Researcher: The target is an actin homologue MreB-like C-terminal domain-containing protein from a bioreactor metagenome: MFAQGHAALCRYYNRLKEYRSITLVDIGGYTVDILTVHDFRLDRSSCASLRMGTITLYSRIQDTLRKSDILLSDELVTDAIQGKIQHSCKDLIQTVVVQTTEDYCKELLNALRERGLDLRLPTVFAGGGAELLESRLRSGDINTVAILNRFANADGYRVLLG

The starting design is a 78-residue minibinder: SETEAERQARIADVKKNIAAVQKTGKDEDKKELLKAIYRLVYPDLSDAEVDRRAEEARKELSARTVVILGQTYYNLGQ

Structure prediction before any mutation:
């Protein structure tokens, strides 16, 4: 049986070729690690590590909520970021979490741009932070090719806890 | 000359090799994943050229990075 849809296969391969240069942003607990790959070859000048991993976000949320005598564990902060928290102060917590997370994402994206990254070029987000921030990383000013949530689980968080 | 069945086989090979690298992290599995990715993206490359390119990439890229690349092209293939 001979191939049908030759034009469809050509469009598929042309799409794959558009993504031969990819920037990876790995949002971990301590650091956000960056590298760019061109046709699977590492661009060593693109390698960078920013000390603003998710511990920064968690600490900011917890410090802000402490001003209102609300003390959340890291686990409850994760629940709040995901919109799952059950708490009598849920409205205040959600307000703080939404604003703090947006500020963190803006600062992170600005830091990436200051290092010369053009986020309109193909970008892949990985790490526990990518899972936490997924909805914001899919926004329209970022060319997000993938968010790799299943790589993000406990490993980055465990590095923070030792 | 490629059929959809051949394309799907290449996509499945990437997924299989992602799982292998995630279990072991070994260089042998990393190279096999890179070969699977090269075959998916460049279906006309000879086996020798796939092997050569995968070996050069293996030397530069961590297992985590190769898994991320594999998953990216797997998702693009869907």
């Amino acid at each position: 049986m001979f191939a049908q849809g030759h034009a469809a296969l050509c469009r598929y391969y042309n799409r794959l070729k558009e993504y031969r240069s990819i920037t990876l942003v790995d949002i971990g607990g301590y650091t956000v690690d960056i590298l760019t790959v061109h046709d699977f070859r590492l661009d060593r000048s693109s390698c960078a590590s920013l000390r603003m991993g998710t511990i920064t976000l968690y600490s900011r949320i917890q410090d802000t909520l402490r001003k209102s005598d609300i003390l959340l564990s890291d686990e409850l902060v994760t629940d709040a970021i995901q919109g799952k928290i059950q708490h009598s102060c849920k409205d205040l917590i959600q307000t703080v979490v939404v604003q703090t997370t947006e500020d963190y994402c803006k600062e992170l994206l600005n830091a990436l741009r200051e290092r010369g990254l053009d986020l309109r070029l193909p970008t892949v987000f990985a790490g526990g932070g990518a899972e936490l921030l997924e909805s914001r990383l899919r926004s329209g000013d970022i060319n997000t090719v993938a968010i790799l949530n299943r790589f993000a689980n406990a490993d980055g968080y465990r590095v923070l806890l030792g | 000359s490629e059929t959809e069945a051949e394309r799907q086989a290449r996509i499945a090979d990437v997924k299989k090799n992602i799982a292998a690298v995630q279990k072991t992290g070994k260089d042998e599995d990393k190279k096999e994943l890179l070969k699977a990715i090269y075959r998916l993206v460049y279906p006309d490359l000879s086996d020798a050229e796939v092997d050569r390119r995968a070996e050069e990439a293996r030397k530069e890229l961590s297992a985590r990075t190769v898994v991320i690349l594999g998953q990216t092209y797997y998702n693009l293939g869907q």

Where do they meet?

Modeller: The binder's second and fourth helices gather around target Phe40. The fourth also covers a sheet carrying target Leu24, Asp26 and Ala126, while binder Glu60 holds the target's Arg41 and Leu42 loop. All structures and outcomes here are computed, so read every effect on binding as a prediction.

Researcher: What comes of changing binder arginine 7 to glutamine? It rests on target Leu9 and Tyr12.

Modeller: The variant scores level with the start, which remains the running best. Glutamine keeps both contacts, suggesting the charge is dispensable.

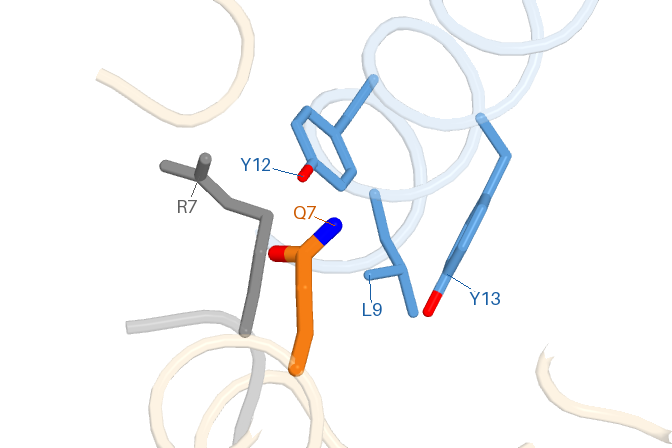
Arginine 7 to glutamine near target Leu9, Tyr12 and Tyr13, with the old side chain gray, the new orange and target residues blue. In every panel, a dashed line is a polar contact in that particular model; only those that persist from model to model count as bonds in the text.

Researcher: And glycine 77 to tryptophan, where the fourth helix grazes target Tyr12?

Modeller: That scores far below the running best. No reliable pose emerges; perhaps there is no room for so large a ring.

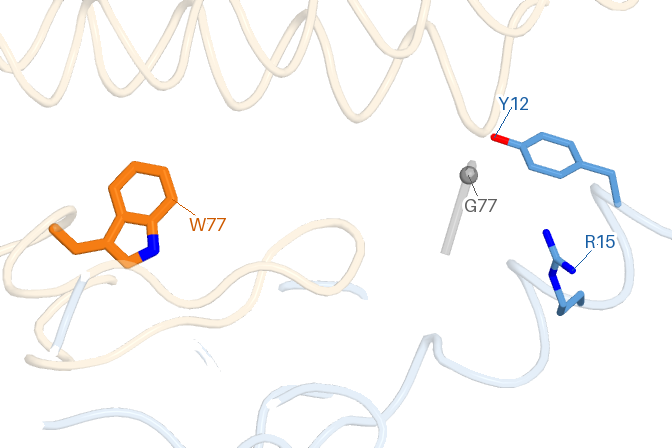
Glycine 77 to tryptophan, overlaid on the earlier pose, with target Tyr12 and Arg15.

Researcher: On that helix, Tyr73 touches target Leu16, Tyr19, Ile22 and Phe40, and hydrogen-bonds to Tyr19's backbone. What about tyrosine 73 to histidine?

Modeller: It scores about the same, so tyrosine stays. Histidine retains only the contact with target Phe40, which may be the one that matters most.

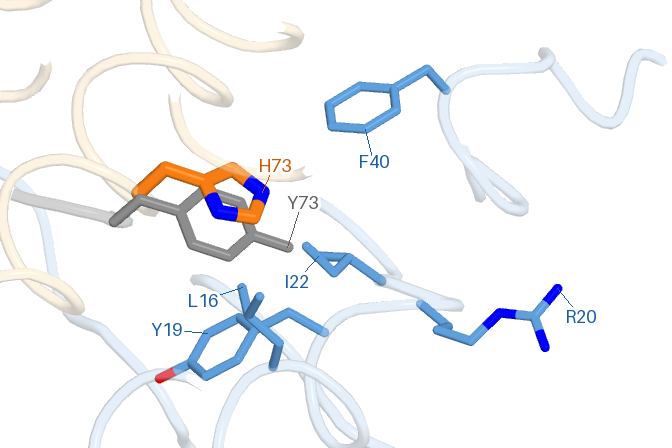
Tyrosine 73 to histidine, with target Leu16, Tyr19, Arg20, Ile22 and Phe40.

Researcher: Nearby, binder Leu76 lies against target Leu16 and Tyr19, its backbone bonding to Arg15. How does leucine 76 to glutamine fare?

Modeller: It scores below the running best. The backbone bond and Tyr19 contact survive, but Leu16 is lost. Binder Gln71 gains target Tyr157, while binder Glu60 loses its salt bridge to Arg41. A polar amide probably suits this greasy patch poorly.

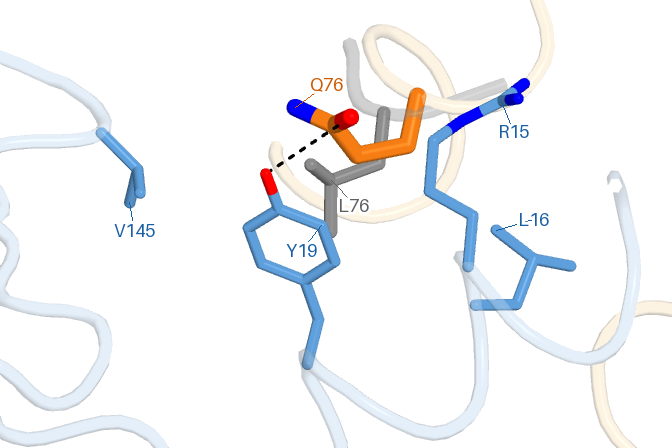
Leucine 76 to glutamine, with target Arg15, Leu16, Tyr19 and Val145.

Researcher: And leucine 76 to phenylalanine, at the same patch?

Modeller: This replacement scores far below the running best, and the binder cannot be placed with confidence. Being nonpolar seems insufficient; leucine's size and shape may count too.

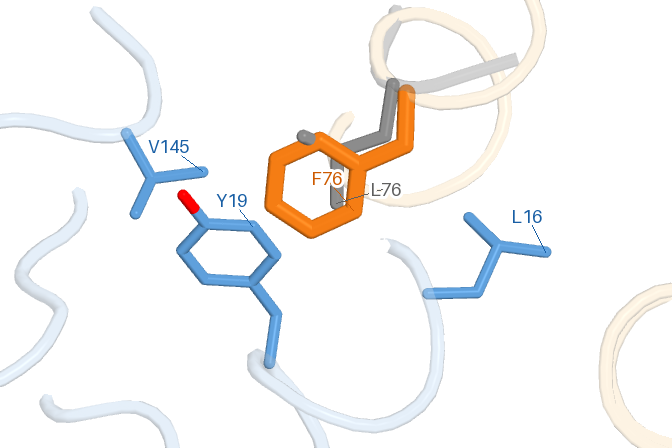
Leucine 76 to phenylalanine, overlaid on the earlier pose, with target Leu16, Tyr19 and Val145.

Researcher: Leu61, in a binder loop, leans on target Leu42. What does leucine 61 to alanine do?

Modeller: Alanine scores below leucine. It hardly reaches Leu42, and binder Glu60 loses its bonds to target Arg41 and the Leu42 backbone, despite new packing elsewhere. Leucine may brace this junction.

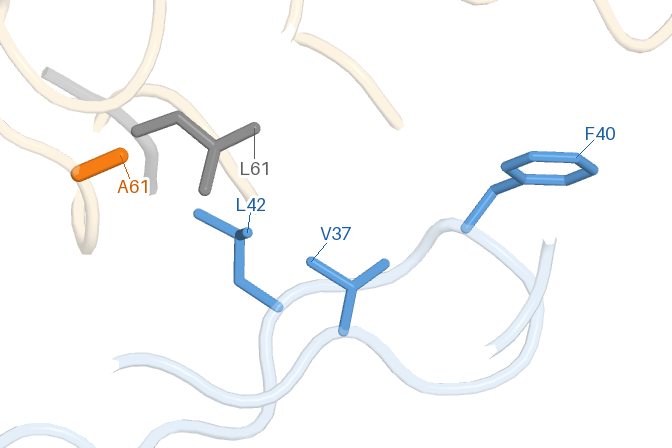
Leucine 61 to alanine, with target Val37, Phe40 and Leu42.

Researcher: How about tyrosine 73 to serine, where the binder's ring meets target Phe40 and its neighbours?

Modeller: The variant scores below the running best. Serine only brushes Phe40. Since histidine is tolerated, a ring here appears useful.

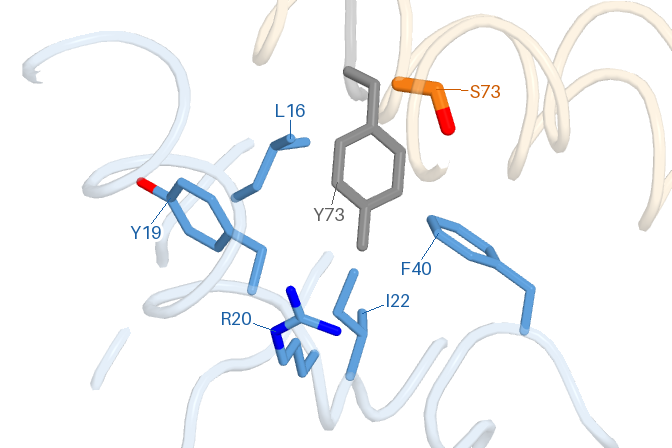
Tyrosine 73 to serine, with target Leu16, Tyr19, Arg20, Ile22 and Phe40.

Researcher: And leucine 61 to tyrosine, back at the contact with target Leu42?

Modeller: Tyrosine scores below leucine. It touches target Val37 and Leu42 and hydrogen-bonds to the Phe40 and Leu42 backbones, with added packing elsewhere. Yet binder Glu60 loses the same bonds as with alanine, a cost that may outweigh those gains.

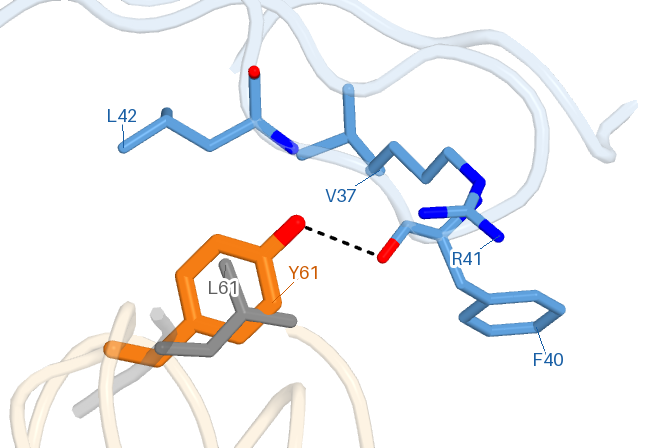
Leucine 61 to tyrosine, with target Val37, Phe40, Arg41 and Leu42.

Researcher: In the binder's fourth helix, Ile68 covers target Leu24, Ala126 and Leu148. What follows from isoleucine 68 to glutamine?

Modeller: It scores above the running best and takes its place. Glutamine gives up Leu24, keeps the other two and hydrogen-bonds to target Asp26. Binder Tyr38 also gains a bond to target Asp39's backbone. The amide probably helps by partnering a carboxylate that isoleucine cannot satisfy.

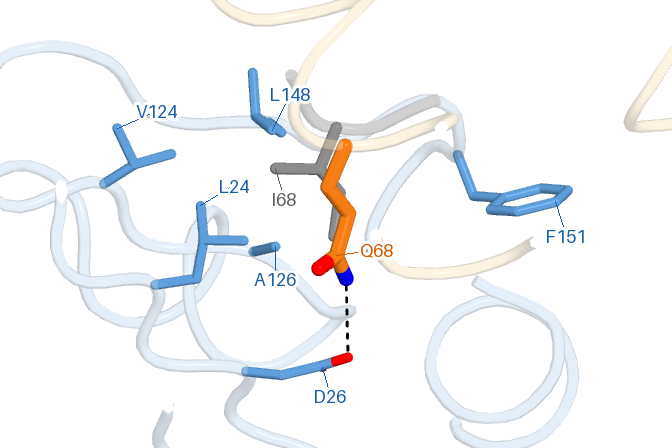
Isoleucine 68 to glutamine, with target Leu24, Asp26, Val124, Ala126, Leu148 and Phe151.

Researcher: What about isoleucine 37 to leucine, where the second helix presses on target Phe40?

Modeller: This scores above the running best and is kept alongside Gln68. Leucine still meets Phe40, while binder Arg53 loses a salt bridge to target Asp39 and binder Leu76 leaves target Leu16. The contacts do not explain the gain.

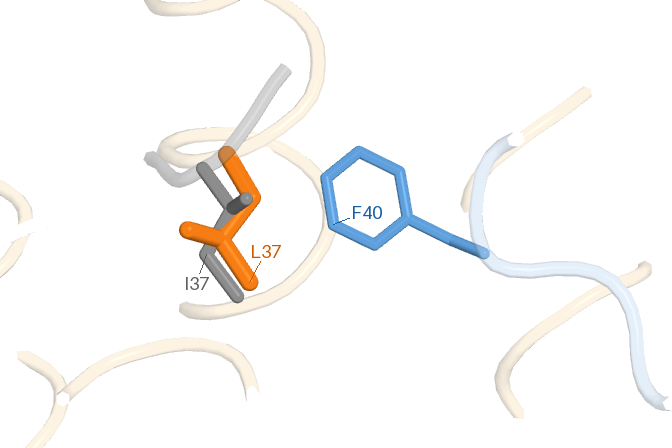
Isoleucine 37 to leucine, with target Phe40.

Researcher: Binder Tyr73 now touches target Ile22 and Phe40 and bonds to Tyr19's backbone. How does tyrosine 73 to phenylalanine fare?

Modeller: Phenylalanine scores above tyrosine and joins the running best. It sits against target Tyr19 and Phe40 without the hydrogen bond, while binder Val41 and Thr72 pick up target Lys17 and Val124, respectively. Together with histidine and serine, this suggests the ring matters and the hydroxyl is expendable.

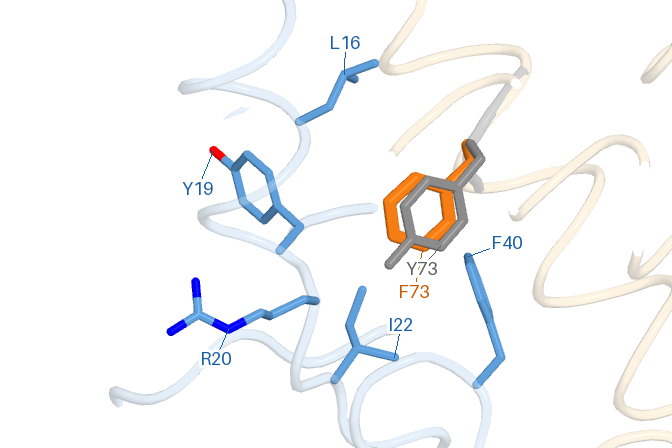
Tyrosine 73 to phenylalanine, with target Leu16, Tyr19, Arg20, Ile22 and Phe40.

Researcher: And glutamate 56 to leucine, where the third helix touches target Arg41?

Modeller: It scores far below the running best. Leucine finds no stable partner, the pose shifts, and binder residues 41 to 43 lose contacts with target Lys17 and Tyr13. A negative charge near the arginine may help orient the binder.

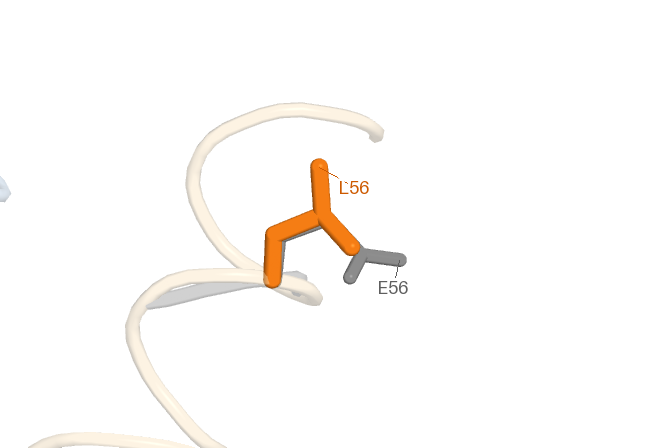
Glutamate 56 to leucine, with the old binder overlaid on the new pose and no target residue close enough to draw.

Researcher: Binder Tyr38, in the second helix, lies against target Asp39 and Phe40 and bonds to Asp39's backbone. What of tyrosine 38 to arginine?

Modeller: Arginine scores far below tyrosine and yields no dependable pose. Although it could pair with aspartate, aromatic packing probably matters more here.

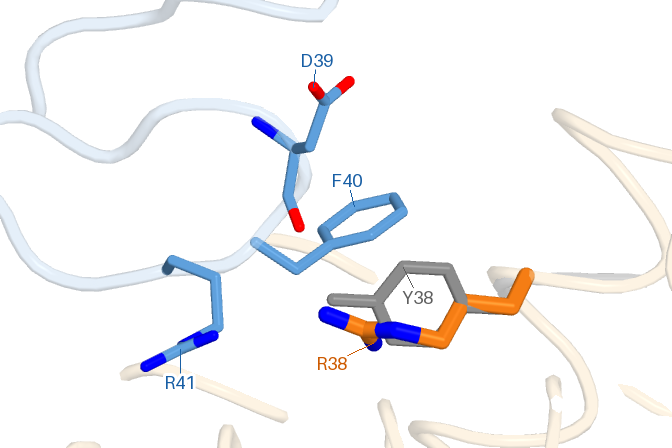
Tyrosine 38 to arginine, overlaid on the earlier pose, with target Asp39, Phe40 and Arg41.

Researcher: What does isoleucine 11 to asparagine do, where the first helix skims target Tyr12?

Modeller: It scores about even and is not kept. Asparagine also just skims Tyr12, and a few contacts change elsewhere. The position seems peripheral.

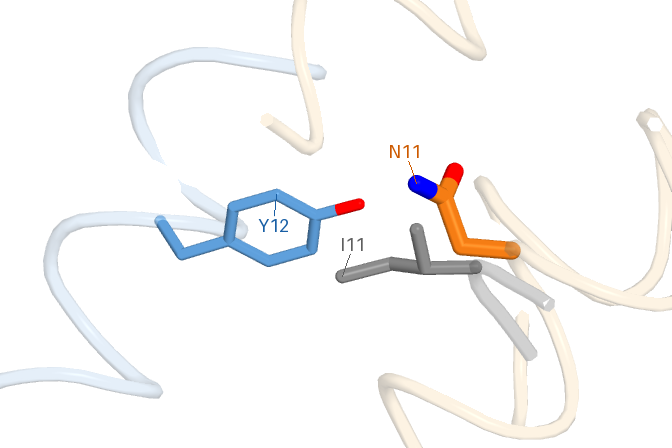
Isoleucine 11 to asparagine, with target Tyr12.

Researcher: And asparagine 75 to leucine, on the fourth helix against target Tyr157 and Val159?

Modeller: The two score much alike, so asparagine stays. Leucine touches the same pair, suggesting little preference about polarity.

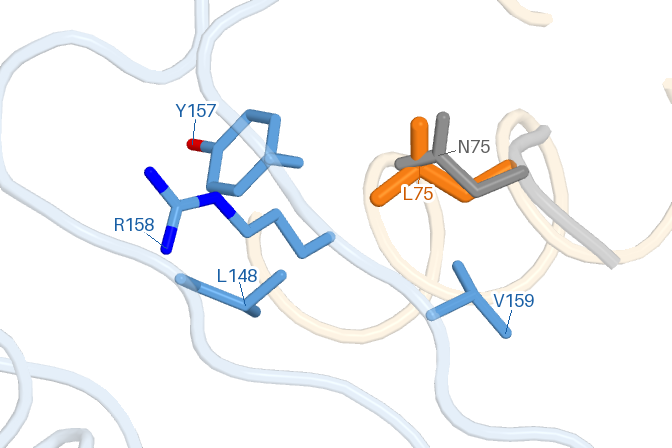
Asparagine 75 to leucine, with target Leu148, Tyr157, Arg158 and Val159.

Researcher: On the same helix, Leu69 nestles among target Leu24, Val37 and Phe40. How about leucine 69 to tyrosine?

Modeller: That variant scores far below the running best. The binder adopts a different pose, with tyrosine against target Phe2 and His6. The original hydrophobic pocket probably cannot accommodate the larger, polar-tipped ring.

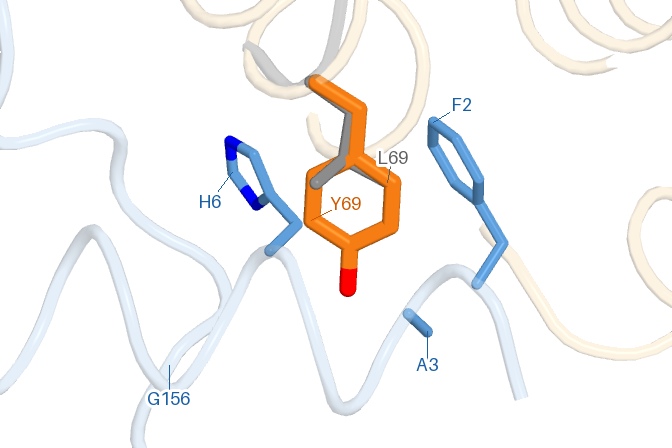
Leucine 69 to tyrosine, with the old binder overlaid on the new pose beside target Phe2, Ala3, His6 and Gly156.

Researcher: Which design is best overall?

Modeller: The one combining isoleucine 68 to glutamine, isoleucine 37 to leucine and tyrosine 73 to phenylalanine. It scores far above the start, with a confidently predicted interface: SETEAERQARIADVKKNIAAVQKTGKDEDKKELLKALYRLVYPDLSDAEVDRRAEEARKELSARTVVQLGQTFYNLGQ

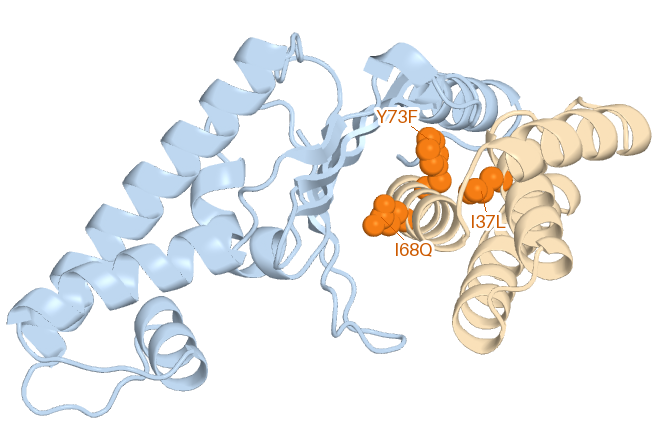
The final complex, with the target pale blue, the binder pale orange and side chains that differ from the start as orange spheres.

Researcher: What does this target want from a binder?

Modeller: The predictions favor a hydrophobic cluster around target Phe40, with leucines at binder positions 37 and 69, tyrosine at 38 and phenylalanine at 73. They also favor polar partners for the target's charges: binder Gln68 and Arg64 for Asp26, and binder Glu56 and Glu60 for Arg41. Leucine is the preferred residue among those tried at binder positions 61 and 76, while 7, 11 and 75 appear more tolerant.

They argue against bulky rings at binder positions 61, 69, 76 and 77, very small side chains at 61 and 73, glutamine at 76, arginine at 38, and trading the acid at 56 for leucine.